The target was a polymerase nucleotidyl transferase domain-containing protein from Candidatus Desantisbacteria.

Target sequence: MNNTPIEILSKRGLIEKFCKKNGIIFLGVFGSFARNETKEESDIDILAKFEHIGGLLEFIRVEYELSDLLGRKVDLVEEKGIPDLLKERIEKEIMPIYERRR

Starting binder: MSEAQEQEVIRILRRAAELIKRNLKPFPKARIYSMIDDLENFAEYIKNNFIVSDELYKVIMESFETVKRMREKLQ

This is the structural model for those sequences.
Amino acid sequence: MNNTPIEILSKRGLIEKFCKKNGIIFLGVFGSFARNETKEESDIDILAKFEHIGGLLEFIRVEYELSDLLGRKVDLVEEKGIPDLLKERIEKEIMPIYERRR
Amino acid sequence: MSEAQEQEVIRILRRAAELIKRNLKPFPKARIYSMIDDLENFAEYIKNNFIVSDELYKVIMESFETVKRMREKLQ
């Protein structure tokens, strides 16, 4: 994914199918990409909320597959793993790209 | 195991170690112990079920050293 939100929007259907398949109930972009401060080689910081996750190996697989889907290296952060010091900042800047409707 | 499969396993082992080290302080201890167990179990599975190259064997041993050090820090 270059530095354009349009590429994320063009992949919205694929992202939705990916999230449903992997038990993801929320994905949001944060960090430099959400602030439009990315360089060409910058990783995309993505926060994920999972309904369930099978463990570390499954988390790594999801991260790699999401990177392939978005065309750029993803640094995936599970919502439960956010440092307390950063939670407020991340919540203010987060740009949702998927959220399961209830 | 093919060379491509070994490179994939090496990549996974290194990423797992990186995630464990990066998340040591902010995560609850129970979660970190689970991540450490996952790395150990995967490395043991590969070591015990495949004939591996010297390169992969070295990375497997590094994984076990990571597991040992992280458990000591969590005591």
């Amino acid at each position: 994914m270059n530095n354009t939100p349009i590429e994320i929007l063009s992949k919205r259907g694929l992202i939705e199918k990916f999230c449903k398949k992997n038990g993801i109930i929320f994905l949001g972009v944060f960090g430099s990409f959400a602030r439009n401060e990315t360089k060409e080689e910058s990783d995309i910081d993505i926060l994920a909320k999972f309904e369930h996750i099978g463990g570390l190996l499954e988390f790594i697989r999801v991260e790699y597959e999401l990177s392939d889907l978005l065309g750029r290296k993803v640094d995936l952060v599970e919502e439960k793993g956010i440092p307390d010091l950063l939670k407020e900042r991340i919540e203010k800047e987060i740009m949702p790209i998927y959220e399961r409707r209830r | 195991m093919s060379e491509a499969q070994e490179q994939e396993v090496i990549r996974i082992l290194r990423r797992a170690a990186e995630l464990i080290k990066r998340n040591l302080k902010p995560f609850p201890k129970a979660r970190i112990y689970s991540m450490i167990d996952d790395l150990e179990n995967f490395a043991e599975y590969i070591k015990n079920n495949f004939i591996v190259s010297d390169e992969l064997y070295k990375v497997i041993m590094e994984s076990f050293e990571t597991v040992k050090r992280m458990r000591e820090k969590l005591q």

All the structures and outcomes that follow were predicted by a model, and none was tested experimentally.

We began with glutamate in place of the binder's Ile12, a first-helix residue resting against the target's Ile60. This yielded a binder predicted to grip far less firmly than the starting sequence, which remained our working design. The model could no longer place it reliably, probably because a charge is costly to bury against a hydrocarbon side chain.

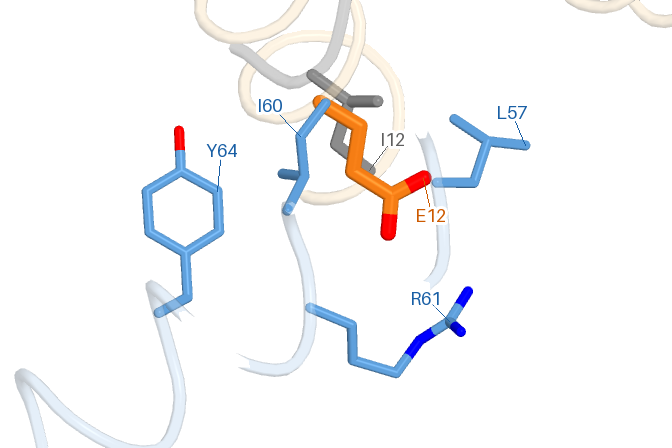
Glutamate in place of Ile12 near the target's Leu57, Ile60, Arg61 and Tyr64, with the old side chain gray, the new one orange and target residues blue. Dashes in these pictures mark polar contacts in a single prediction; some don't hold up in repeat predictions, and the text doesn't count them.

Next door, we tried lysine in place of Arg11, which lay against the target's Tyr64. With lysine, the predicted grip was about the same, so arginine stayed. Lysine kept that contact and added a backbone hydrogen bond to it. Either long, positive side chain apparently served.

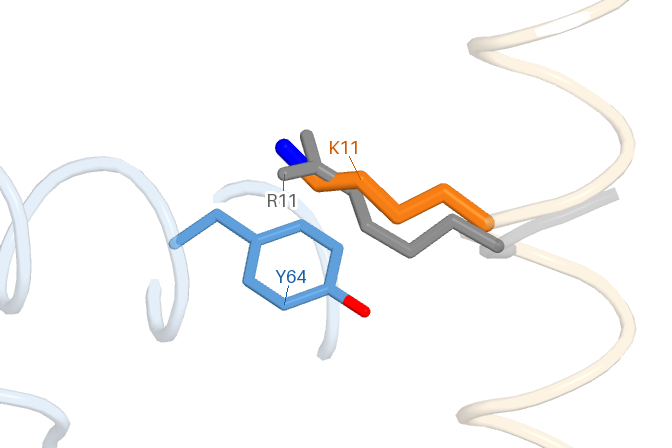
Lysine in place of Arg11, beside the target's Tyr64.

On the binder's second helix came glutamate in place of Arg31, which formed a salt bridge with the target's Glu78. In terms of predicted binding, this was neither a gain nor a loss, and we set it aside. The bridge vanished and glutamate only grazed the target's Lys80, suggesting that the pairing had contributed little.

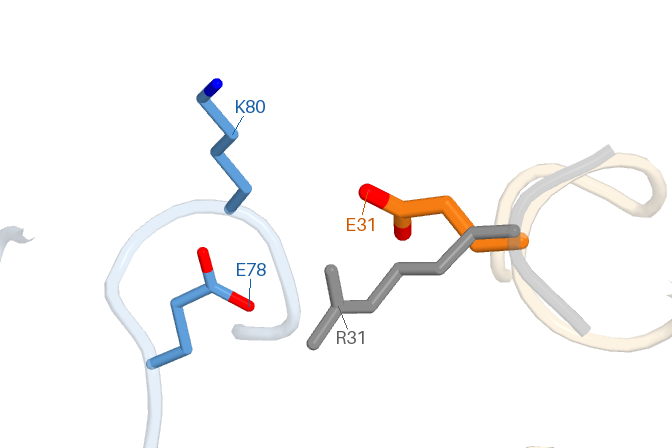
Glutamate in place of Arg31, with the target's Glu78 and Lys80.

Another charge reversal put glutamate in place of the binder's Arg22, a first-helix partner of the target's Asp75. In the model, this left binding no better or worse, and it was not kept. Glutamate found no lasting partner, but the binder shifted and its Lys25 took up a salt bridge with Asp75, which may have compensated.

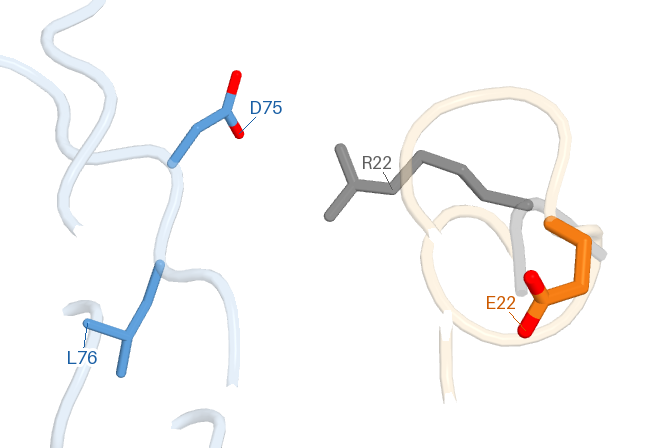
Glutamate in place of Arg22, with the target's Asp75 and Leu76.

We returned to the bridge with the target's Glu78, trying glutamine in place of Arg31. The resulting binder was predicted to hold just as firmly as the working design, so again arginine stayed. Glutamine merely brushed Glu78. With both neutral and negative replacements tolerated, this bridge looked dispensable.

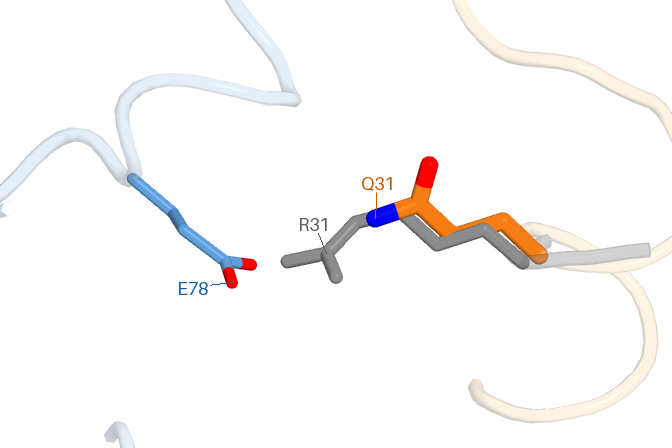
Glutamine in place of Arg31, near the target's Glu78.

In the loop between the binder's helices, we put glutamine in place of Phe27, whose ring sat against the target's Gly81. The computed grip stayed about the same, and phenylalanine was retained. Glutamine hardly reached Gly81, so the original contact had probably been worth little.

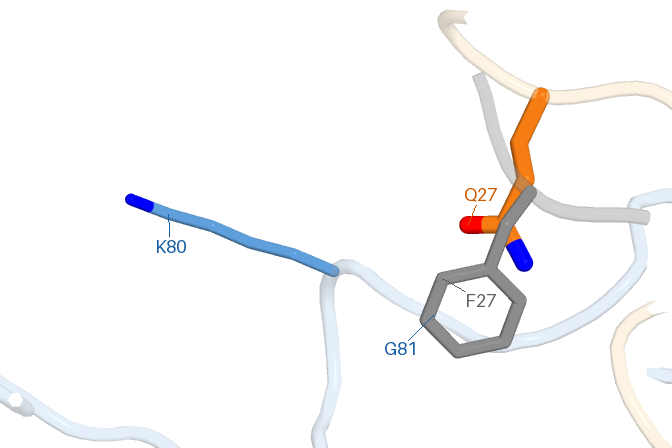
Glutamine in place of Phe27, with the target's Lys80 and Gly81.

At that same contact with the target's Gly81, we tried tryptophan in place of Phe27. For predicted binding this was an improvement, and it became the working design. Tryptophan also leaned on Gly81, with no new partner to explain the gain. Glycine leaves its backbone exposed, and a broader ring may have covered it better.

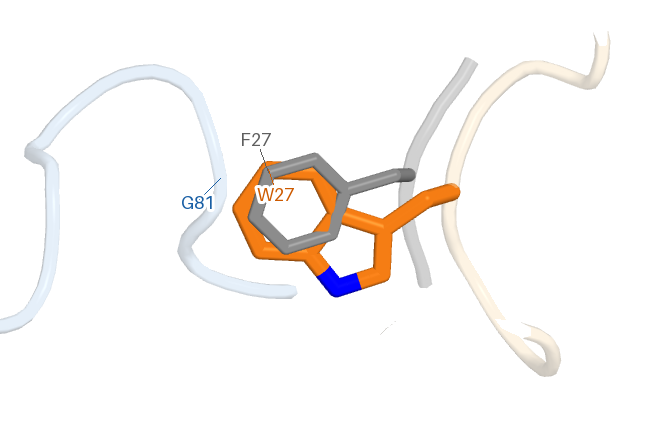
Tryptophan in place of Phe27, beside the target's Gly81.

The next round put methionine in place of Phe42, on the binder's second helix against the target's Leu57. In the model, this left the binder far worse at binding, and we discarded it. Methionine still met Leu57, so the contacts alone did not explain the drop. Perhaps a flexible chain could not match the broad, rigid face of a ring.

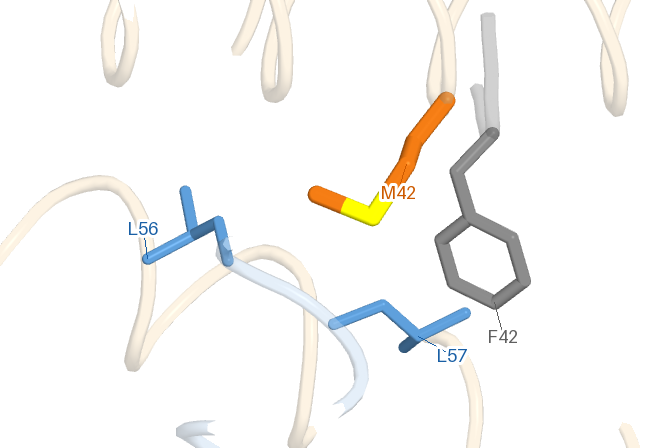
Methionine in place of Phe42, with the target's Leu56 and Leu57.

Then came two changes together, tyrosine in place of Asn23 and asparagine in place of Pro26. The binder's Asn23, late in the first helix, had no consistent partner, while Pro26, in the loop, rested on the target's Pro83. The pair yielded a firmer predicted grip, and both went into the working design. Yet tyrosine only skimmed the target's Leu76 and Val77, and asparagine scarcely met Pro83. Such faint contacts did not account for the gain, and neither change could be credited alone.

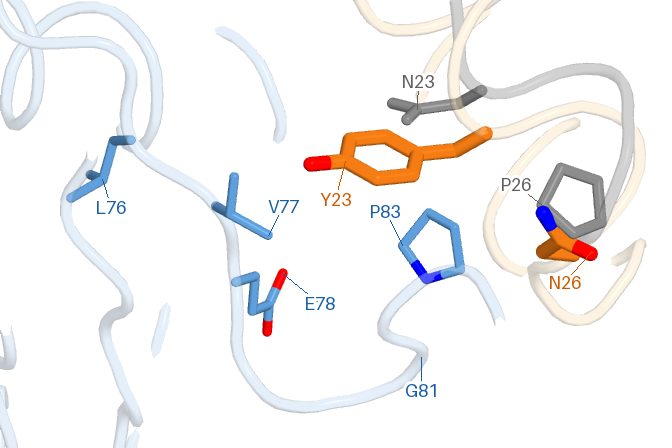
Tyrosine in place of Asn23 and asparagine in place of Pro26, with the target's Leu76, Val77, Glu78, Gly81 and Pro83.

We next tried phenylalanine in place of Leu19, a first-helix residue nestled against the target's Phe59 and Ile60. With phenylalanine, the binder was predicted to grip worse, so leucine stayed. The ring reached the target's Leu56 and Phe59 but lost Ile60. It seemed that shape mattered here as well as hydrophobicity.

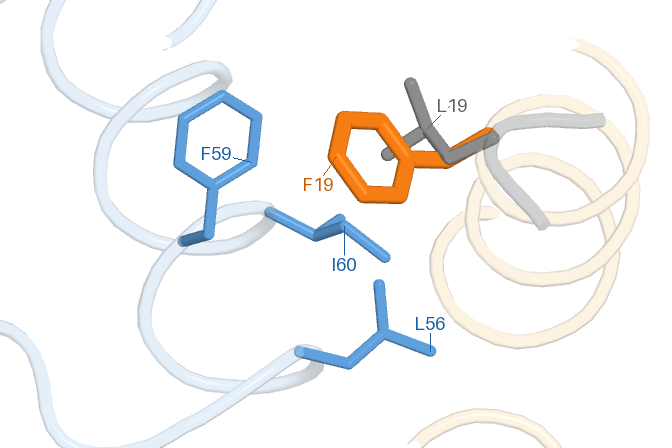
Phenylalanine in place of Leu19, with the target's Leu56, Phe59 and Ile60.

One helical turn back, we put tyrosine in place of Ala16, which sat against the target's Leu56. In terms of predicted binding, this was a large step backward, and it was dropped. The model found no dependable arrangement for the complex. Most likely, the space that held a methyl group had no room for a ring.

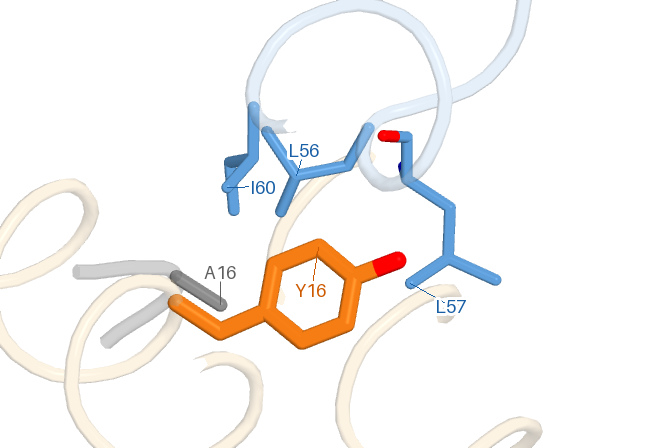
Tyrosine in place of Ala16, with the target's Leu56, Leu57 and Ile60.

The following round combined isoleucine in place of Arg15 with isoleucine in place of Met35. The binder's Arg15, on the first helix, lay along the target's Ile60 and formed salt bridges with its Glu63 and Asp75. Met35, on the second helix, touched the target's Leu56. In the model, the pair left binding far worse, and neither was kept. The binder's position became uncertain. Isoleucine cannot form salt bridges, and its branched shape may have fitted poorly at position 35, but the effects could not be separated.

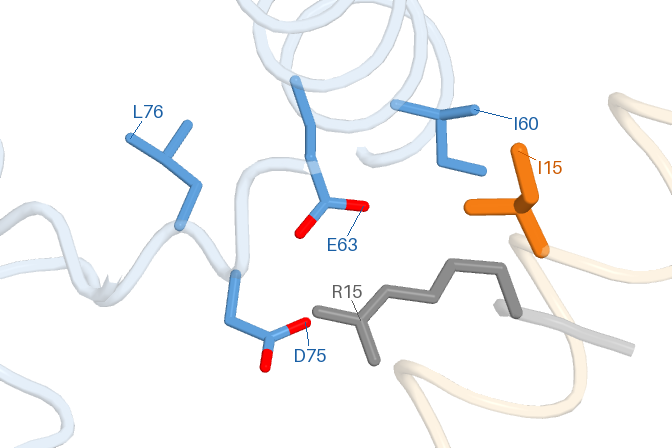
Isoleucine in place of Arg15, with the target's Ile60, Glu63, Asp75 and Leu76.

Back in the binder's loop, we tried leucine in place of Trp27, which by now made only glancing contact with the target's Glu78, Lys80 and Gly81. This yielded a binder predicted to grip far more firmly, and it became the working design. Leucine settled against Lys80 and Gly81. The binder's Tyr23 gained a hydrogen bond to the backbone of Glu78, and both it and Asn26 closed onto Gly81. Tryptophan had helped with the earlier neighbors, but beside these new ones a compact hydrophobic residue apparently let the whole segment sit closer.

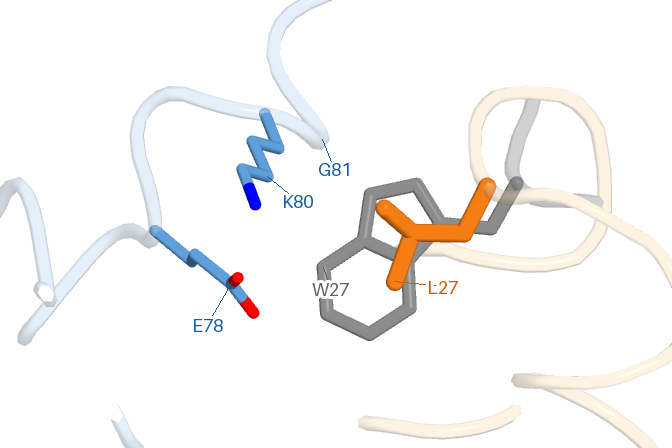
Leucine in place of Trp27, with the target's Glu78, Lys80 and Gly81.

Then we put glycine in place of Leu19, which now touched the target's Leu56, Phe59 and Ile60. With glycine, the predicted grip was far worse, and leucine stayed. Glycine held none of those contacts. The binder's Ile12 also lost the target's Ile60, and its Arg15 lost the bridge to Asp75. Glycine probably left a cavity and loosened the helix. Together with the phenylalanine result, this suggested a site sized for leucine.

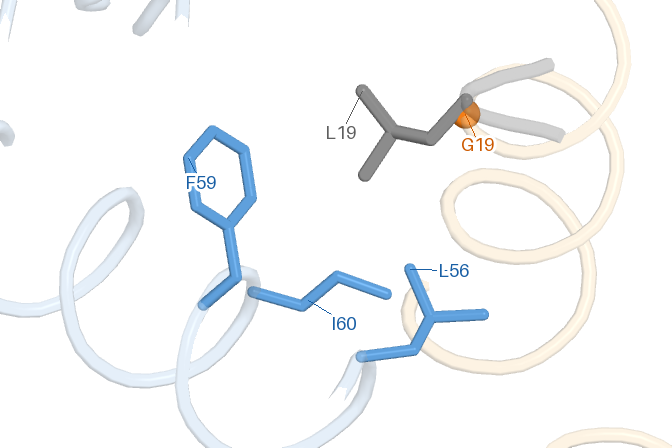
Glycine in place of Leu19, with the target's Leu56, Phe59 and Ile60.

Another round paired leucine in place of Arg22 with lysine in place of Asp38. The binder's Arg22 bridged to the target's Asp75 and hydrogen-bonded to the backbone of its Leu76. Asp38, on the second helix, touched the target's Leu56 and hydrogen-bonded to its backbone. For predicted binding, this was a major step backward, and we kept neither. Leucine met the target's Pro83 and lysine still touched Leu56, but those polar bonds were gone. The binder's Arg15 also lost Asp75, and its Asn26 lost the target's Gly81. Lysine cannot accept a backbone hydrogen bond as aspartate can, which may have mattered, though either change could have been responsible.

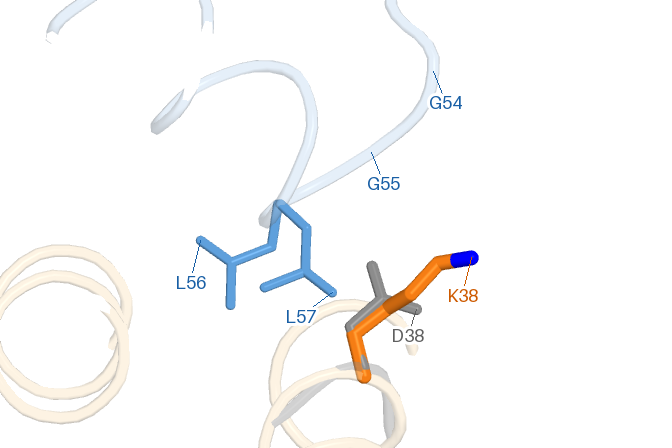
Lysine in place of Asp38, with the target's Gly54, Gly55, Leu56 and Leu57.

We also tried serine in place of Arg15 with tryptophan in place of Met35. As before, arginine contacted the target's Ile60, Glu63 and Asp75, and methionine its Leu56. In the model, these changes left the binder much poorer at binding, and both were rejected. Serine still touched Ile60 but formed no salt bridges. Tryptophan reached the target's Leu56 and Phe59, while the binder's Leu27 lost the target's Lys80. Losing the bridges was a plausible cause, but Arg15 was never changed without Met35.

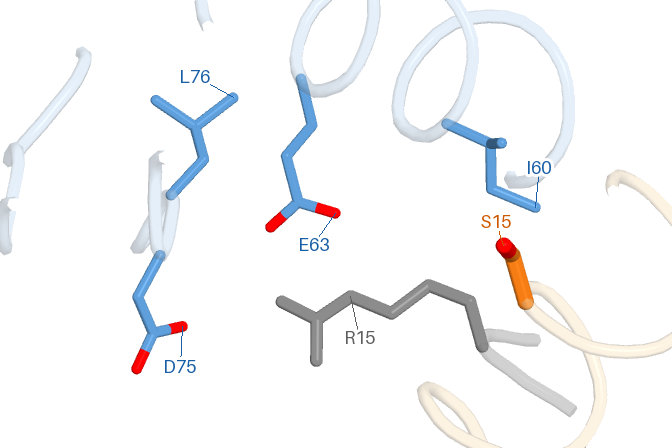
Serine in place of Arg15, with the target's Ile60, Glu63, Asp75 and Leu76.

Then came glutamine in place of Ile20, another first-helix residue against the target's Leu56. This yielded a far weaker predicted grip, so isoleucine stayed. Glutamine made only slight contact with Leu56, and its polar amide was probably a poor partner for that oily surface.

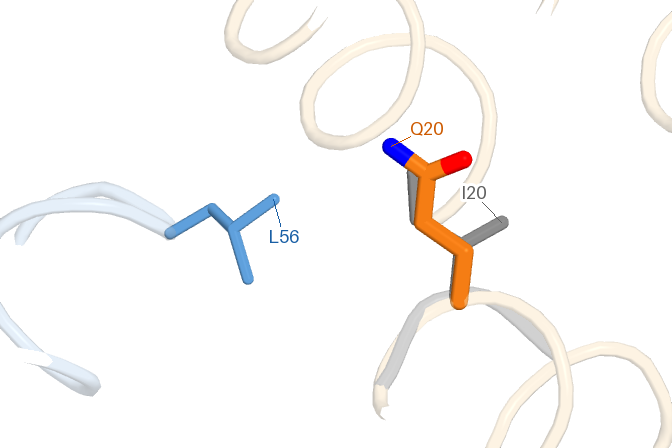
Glutamine in place of Ile20, beside the target's Leu56.

The best design overall carried tyrosine in place of Asn23, asparagine in place of Pro26 and leucine in place of Phe27. It was predicted to bind far better than the starting binder, with a confidently modelled interface.

Final binder: MSEAQEQEVIRILRRAAELIKRYLKNLPKARIYSMIDDLENFAEYIKNNFIVSDELYKVIMESFETVKRMREKLQ

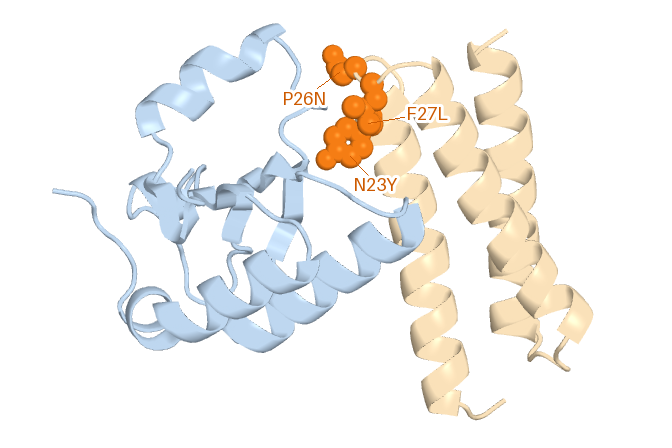
The whole final complex, with the target pale blue, the binder pale orange and the side chains that differ from the start as orange spheres.

So what did this target want? The predictions favored close-fitting hydrophobic cover for its Leu56, Leu57, Phe59 and Ile60. On the binder, that meant isoleucine at 12 and 20, a small residue at 16, leucine at 19 and an aromatic ring at 42. They argued against charge at 12, polarity at 20, bulk at 16, a ring or glycine at 19, and methionine at 42.

Around that patch, the predictions favored keeping the binder's Arg15 beside the target's Glu63 and Asp75, and its Met35 and Asp38 at the target's Leu56, although that evidence came only from paired changes. The binder's positions 11 and 31 were forgiving, as was 22 when a nearby lysine could take over. The predicted gains all came opposite the target's stretch from Glu78 to Pro83, where the favored combination was the binder's Tyr23, Asn26 and a compact, hydrophobic Leu27 gathered around the target's Gly81.